# Fitting a minibinder to a helix and strand of a GrpB family protein

How can a small protein grip a surface where short hydrophobic side chains lie among charged groups and polar backbone? That was the problem posed by a helix and neighbouring strand of a GrpB family protein from Pseudomonadota. All structures and binding effects described here were computed, not measured.

Target sequence: MLGLPPQRVELHPSHPDWPAAFVAEAVRLAEALVQAGLPPFQLEHIGSTAVPGLIAKPILDLLGGAEDFSALAGWVAALEKLGYTYKGEFGIPGRHLFVLGERTTHHLHLVISGGRFWRDHLAFRDALRADPVLRESYAELKRDLAQRHRDDRSAYSSAKGDFIAQATARAVATISPQP

Starting 72-residue minibinder: SKRAVAILFTLAPFFGLGPLTDGLDPDAMAAHPFVQRETAAFIETARRGITPDEARRQRRRLFREIRRALGQ

In silico complex, binder last:
């Protein structure tokens, strides 16, 4: 259900169990933080697996939001005990990446809550959830790029960048300033 | 058990549910047999996997029952 080899790009139909898999992982994370006596962070389901009806790689993207990184070393140790591999910032300053499994099943992106990465990824997710035309346009782009980059996940992710940036900018511009 | 209650309090920030925990004493919850059982049951259900919407509904029900049981 979840998992891909490190370089593989495969798009799967939206799976009805992906939202439940997010909740299960949230519990597993909470258990680990309690076991280690660590402070919590916020957690959101992001990426295409968080959008019903959207084709996606079968890899859950989790967005963690912290007030600061004073507990980062502790979080790294606890997540590694759960089987995550810590990748550092991995090309995005201020975003700490954790990858679960040799066949990758989960990504955890740990950032400062309310910062640019946090806001942009939630805005994009919410835009895809609300706009079927945008959702289908993104699906068509992903199908094309997956064919071009079958064994190069980095190139696949980079090639989506302009679409994501434009859609996110539009979503942010149309959001009411109400709290 | 204290563990189930601690997990519940960790999950509340995960989902932005801080107000539901306001004024609740984790030690009083862990000492109350009904609260302890209902909290553990919710954690086990969520561990097996439920949708975020079902999790929110069950949490709201759980916290309402906790407050009733503790007289809060």
């Amino acid at each position: 259900m979840l998992g891909l080899p490190p370089q593989r790009v495969e798009l799967h139909p939206s799976h009805p169990d992906w939202p439940a898999a997010f909740v299960a992982e949230a519990v597993r994370l909470a258990e680990a933080l309690v076991q280690a006596g660590l402070p919590p962070f916020q957690l959101e389901h992001i990426g295409s697996t968080a959008v019903p009806g959207l084709i996606a790689k079968p890899i859950l993207d989790l967005l963690g939001g912290a007030e600061d990184f004073s507990a980062l070393a502790g979080w790294v140790a606890a997540l590694e005990k759960l089987g995550y591999t810590y990748k550092g910032e991995f090309g995005i300053p201020g975003r700490h990446l954790f990858v679960l499994g040799e066949r990758t099943t989960h990504h955890l992106h740990l950032v400062i809550s309310g910062g640019r990465f946090w806001r942009d990824h939630l805005a994009f997710r919410d835009a895809l959830r609300a706009d079927p035309v945008l959702r289908e346009s993104y699906a068509e782009l992903k199908r094309d790029l997956a064919q071009r980059h079958r064994d190069d996940r980095s190139a696949y992710s980079s090639a989506k960048g302009d679409f994501i940036a434009q859609a996110t900018a539009r979503a942010v511009a149309t959001i009411s300033p109400q709290p | 058990s204290k563990r189930a209650v601690a997990i519940l309090f960790t999950l509340a920030p995960f989902f932005g549910l801080g107000p539901l925990t306001d004024g609740l004493d984790p030690d009083a919850m862990a000492a109350h047999p009904f609260v302890q059982r209902e909290t553990a049951a919710f954690i086990e259900t969520a561990r097996r996997g439920i949708t975020p919407d079902e999790a929110r509904r069950q949490r709201r029900r759980l916290f309402r029952e906790i407050r009733r049981a503790l007289g809060q």

In this initial working design, the binder's first helix lay along target residues F22 to Q35 and reached the strand at L43. Binder R47 formed a salt bridge with target E31, while binder P52 rested against target P19 and V23.

## 1. Positions 3, 15 and 47

Swapping R to H at position 3, F to S at position 15 and R to K at position 47 left predicted binding essentially unchanged. Binder H3 traded a hydrogen bond to target Q35 for contact with V34, and serine lost the ring's packing against target F22 and A26. Lysine preserved the salt bridge, perhaps cushioning these losses. The swaps were not kept.

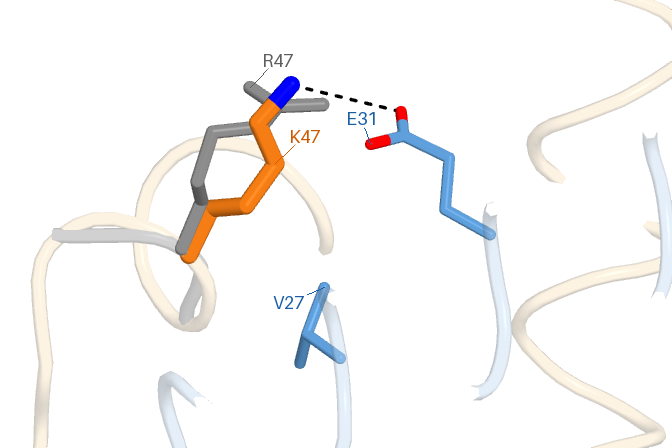
R to K at position 47, with the old side chain gray, the new one orange, and target V27 and E31 blue. These views use one predicted model apiece and draw its polar contacts as dashes; the text goes by what most predictions agree on, which may be fewer bonds.

## 2. Positions 6 and 43

With A to L at position 6 and I to Q at position 43, predicted binding was sharply reduced. The alanine had touched target V34, and the isoleucine had grazed target V27 and E31. The variant could not be placed reliably, leaving the cause uncertain.

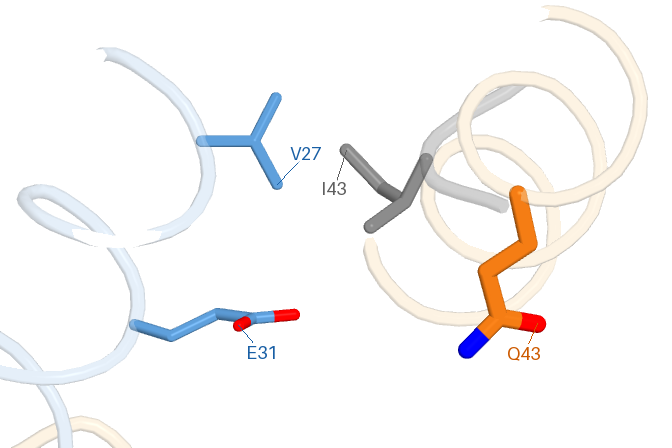
I to Q at position 43, overlaid on the earlier pose near target V27 and E31.

## 3. Position 49

A single loop swap, G to Y at position 49, greatly reduced predicted binding. Glycine had skimmed target A20 and A24, whereas tyrosine gave no dependable complex. The ring may have crowded the surface, or the loop may have needed glycine's flexibility.

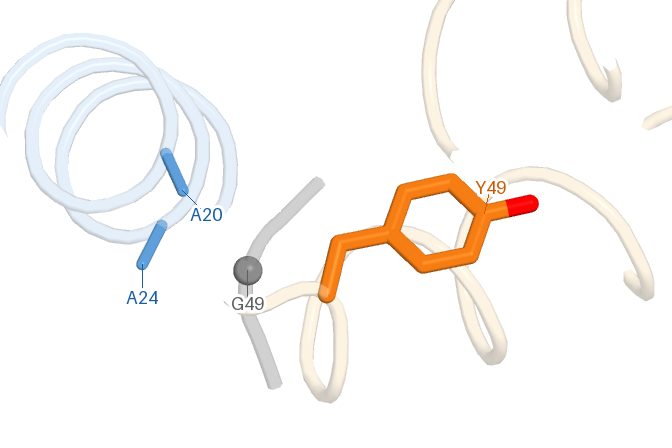
G to Y at position 49, beside target A20 and A24.

## 4. Positions 3 and 6

Pairing R to T at position 3 with A to V at position 6 strongly reduced predicted binding. Valine still met target V34, but the hydrogen bond to target Q35 vanished. Variant 1 had tolerated losing that bond, so its absence alone seemed an insufficient explanation.

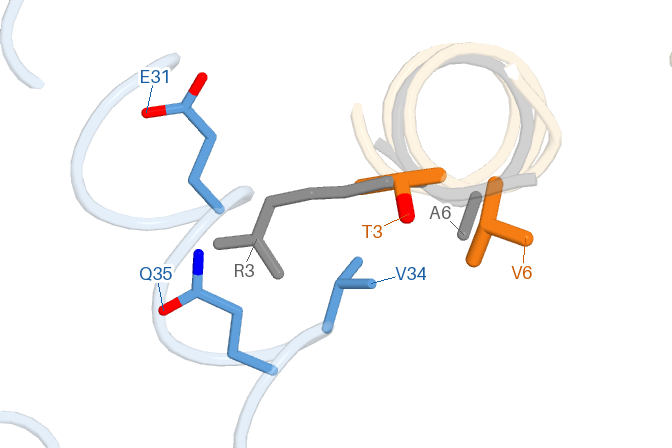
R to T at position 3 and A to V at position 6, with target E31, V34 and Q35.

## 5. Positions 11 and 47

After L to F at position 11 and R to A at position 47, predicted binding fell steeply, and no trustworthy pose emerged. Leucine had fitted against target A26, V27 and A30, where a rigid ring might have been too bulky. Alanine also removed the charge facing target E31.

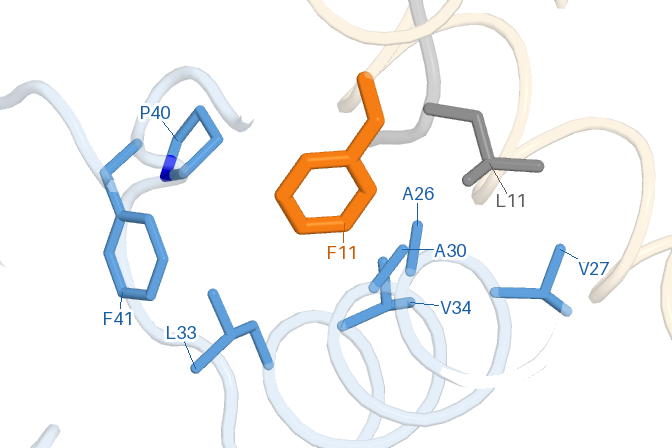
L to F at position 11, with target residues including A26, V27 and A30.

## 6. Position 52

Changing P to M at position 52 reduced predicted binding. This residue in the binder's fifth helix shifted from target P19 and V23 to F22 and V23. Proline's compact, rigid ring may have suited the spot better than a flexible chain.

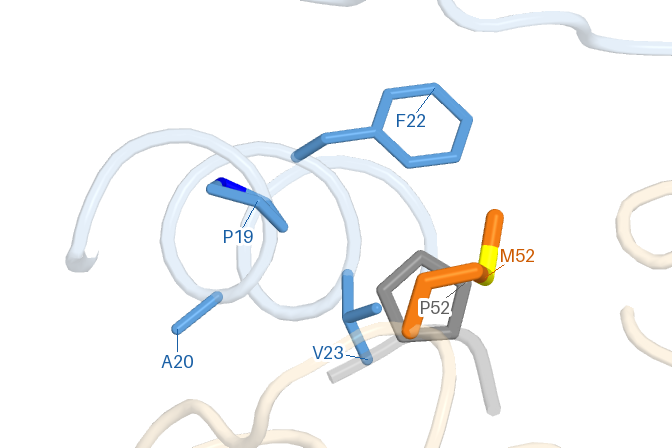
P to M at position 52, near target P19, F22 and V23.

## 7. Positions 14, 47 and 50

This variant combined F to L at position 14, R to M at position 47 and I to F at position 50. Predicted binding was much reduced. Binder F14 had spanned the target's helix and strand, and methionine could not replace arginine's salt bridge. Without a credible pose, the contacts offered no further explanation.

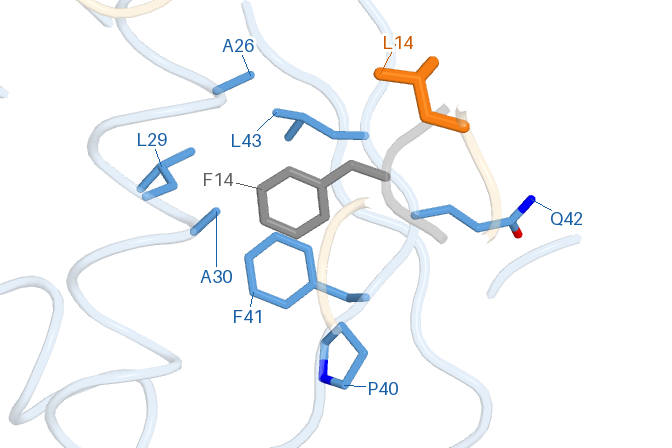
F to L at position 14, superimposed on the earlier pose near target A26, F41 and L43.

## 8. Positions 11 and 50

Together, L to V at position 11 and I to A at position 50 severely reduced predicted binding. Both swaps shortened hydrophobic side chains that had faced the target helix. They may have left gaps, although the binder's placement was too uncertain to tell.

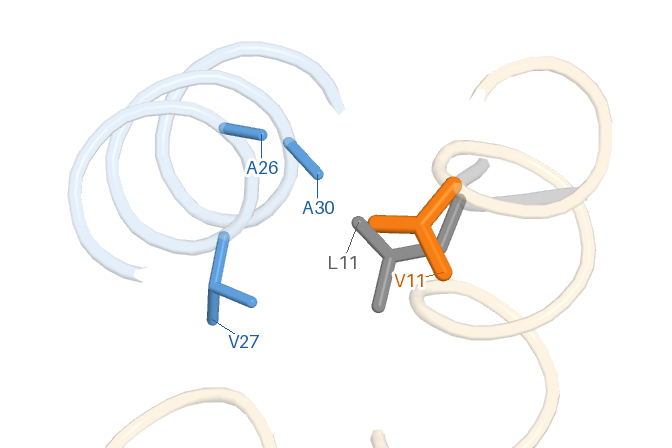
L to V at position 11, facing target A26, V27 and A30.

## 9. Position 50

The swap of I to L at position 50 reduced predicted binding. Both isomers only brushed target P19, A20 and V23 from the binder's loop, so the contacts did not explain the difference.

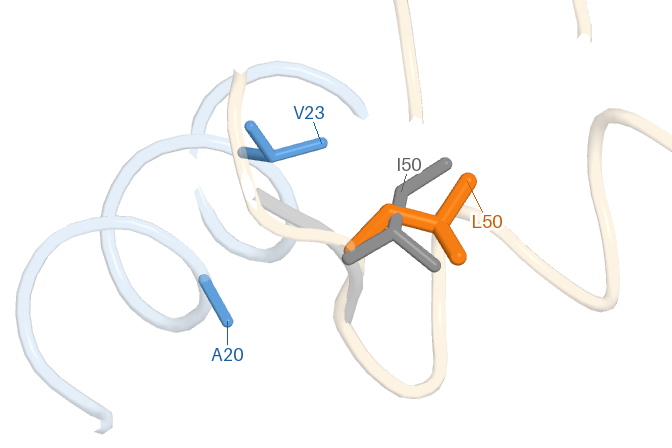
I to L at position 50, beside target A20 and V23.

## 10. Positions 7 and 47

Introducing I to Q at position 7 and R to H at position 47 brought a large reduction in predicted binding. Isoleucine had packed against target E31 and V34. No reliable complex emerged, but a polar amide and a mostly neutral histidine plausibly weakened both that packing and the adjacent charge pair.

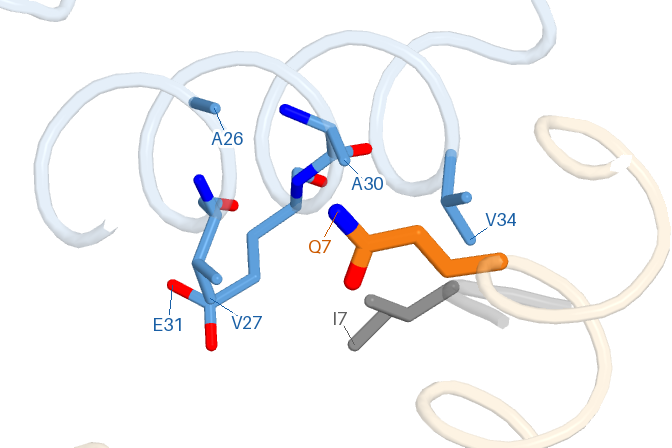
I to Q at position 7, laid onto the earlier pose near target E31 and V34.

## 11. Positions 52 and 55

With P to Q at position 52 and A to V at position 55, predicted binding improved. Valine packed against target V23, which alanine had scarcely reached, and glutamine exchanged target P19 and V23 for F22. Binder F15 also gained target V23, while binder L11 lost target V27 and A30. Fuller burial of that valine may have helped, though neither swap was tested alone. This became the working design.

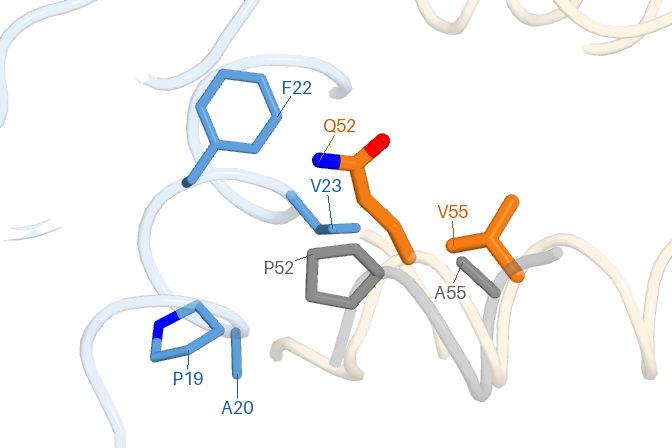
P to Q at position 52 and A to V at position 55, with target P19, F22 and V23.

## 12. Positions 13, 14 and 52

Combining P to N at position 13, F to Y at position 14 and Q to E at position 52 reduced predicted binding. Glutamate retained contact with target F22, but asparagine lost target P40. Tyrosine packed less widely and lacked the backbone hydrogen bond to target L43, suggesting that its hydroxyl fitted poorly.

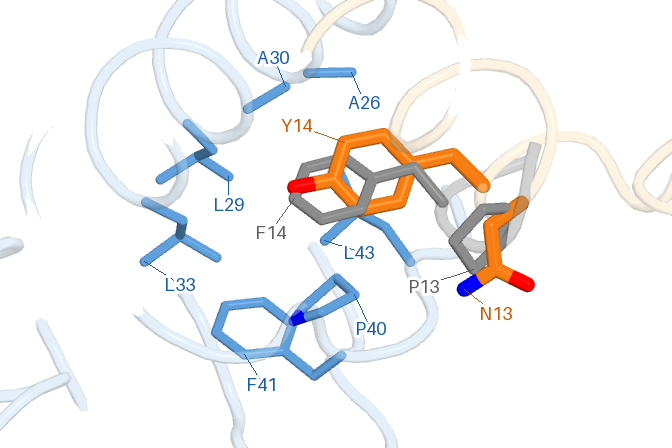
P to N at position 13 and F to Y at position 14, near target A26, P40 and L43.

## 13. Positions 6 and 14

Swapping A to L at position 6 and F to Y at position 14 greatly reduced predicted binding. Leucine kept contact with target V34. Tyrosine gained a hydrogen bond to the backbone of target F41, but again lost the bond to L43 and packing against L29 and L33, possibly an unfavorable trade.

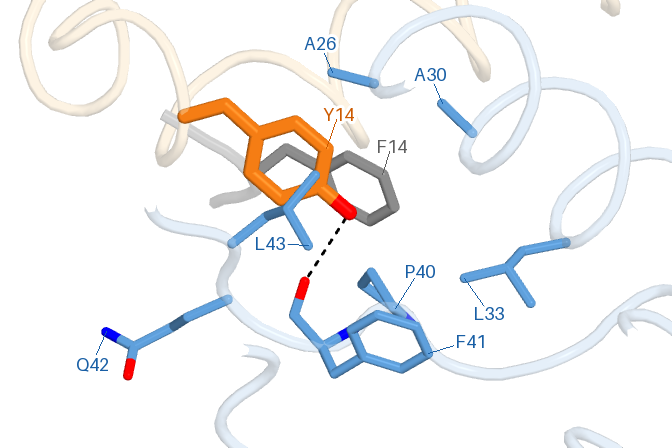
F to Y at position 14, among target A26, F41, Q42 and L43.

## 14. Positions 13, 14 and 52

This variant carried P to Y at position 13, F to Q at position 14 and Q to P at position 52. Predicted binding improved. Tyrosine extended position 13's contact from target P40 to F41 and Q42. Glutamine packed less than phenylalanine, but kept the backbone bond to target L43 and added a hydrogen bond to the backbone of target A26.

The restored proline covered target P19 and V23 as well as F22, and binder L11 regained target V27 and A30. These gains may have jointly outweighed the lost ring, and all three swaps entered the working design.

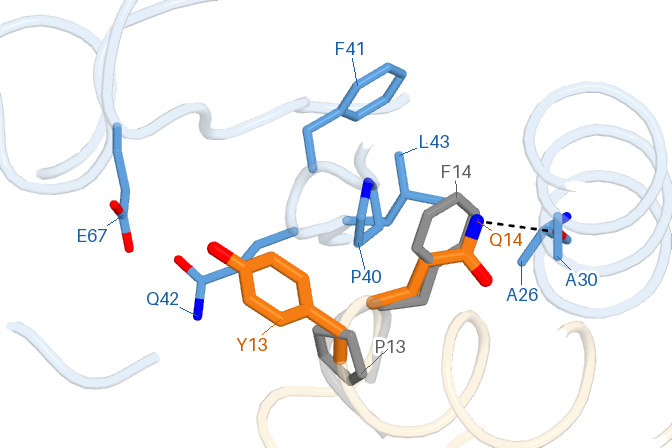
P to Y at position 13 and F to Q at position 14, with target A26 and P40 through L43.

## 15. Positions 10, 15 and 51

After T to E at position 10, F to L at position 15 and T to M at position 51, predicted binding dropped sharply. Glutamate reached beyond target A30 to V34 and P40, methionine stayed against target P19, and leucine kept only target F22. Binder Q14 lost its bond to target A26. Charge on a nonpolar patch and thinner packing could both have contributed.

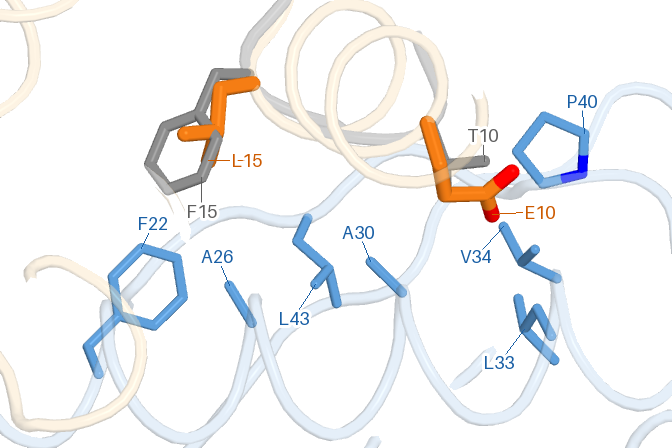
T to E at position 10 and F to L at position 15, near target F22, A30 and V34.

## 16. Positions 7, 14 and 47

Changing I to V at position 7, Q to R at position 14 and R to A at position 47 strongly reduced predicted binding. Valine kept isoleucine's partners, but position 14 lost its hydrogen bonds to target A26 and L43, and the salt bridge to target E31 disappeared. These polar losses were a likely cause.

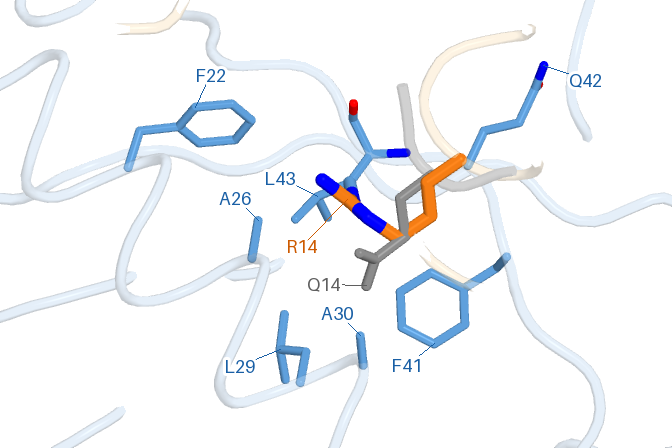
Q to R at position 14, beside target A26, Q42 and L43.

## 17. Position 59

The swap of R to L at position 59 improved predicted binding and was kept. Neither residue touched the target consistently, so contacts gave no explanation. Leucine might have steadied the binder's own fold around its fifth helix.

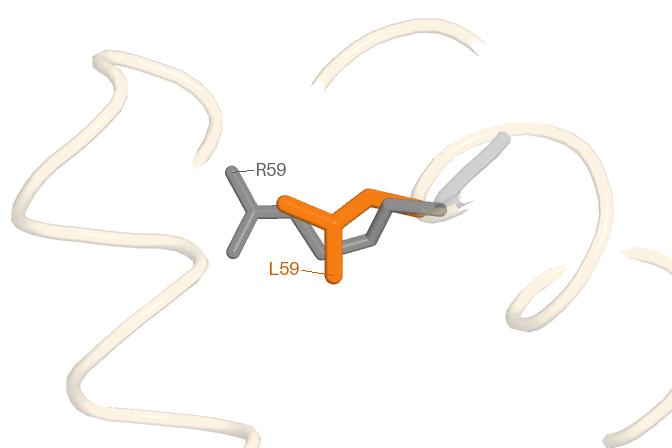
R to L at position 59, with no target residue close enough to draw.

## The resulting design

Variant 17 was the best overall, with predicted binding greatly improved over the start. It differed by Y13, Q14, V55 and L59.

Final sequence: SKRAVAILFTLAYQFGLGPLTDGLDPDAMAAHPFVQRETAAFIETARRGITPDEVRRQLRRLFREIRRALGQ

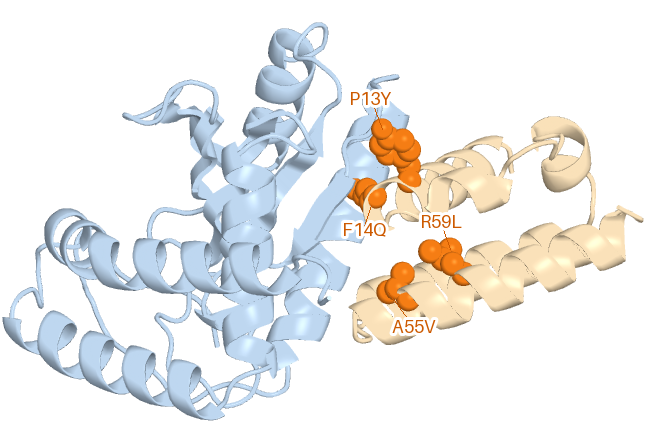
The final complex, with the target pale blue, the binder pale orange and side chains that differ from the start as orange spheres.

## What the target wanted

The predictions favored close hydrophobic cover along the target helix: binder A6 and I7 against target V34, binder T10 and L11 around target A30, and binder F15, P52 and V55 around target V23. They also favored an aromatic residue at position 13 across target P40 to Q42, alongside a glutamine at position 14 that bonded to the target's backbone. A positive side chain at position 47 complemented target E31, and leucine was preferred away from the interface at position 59.

Single swaps argued against tyrosine at position 49, leucine at 50 and methionine at 52. Combined swaps suggested, less certainly, avoiding a charge at position 10, a resized side chain at 11, tyrosine or arginine at 14, and loss of the positive charge at 47.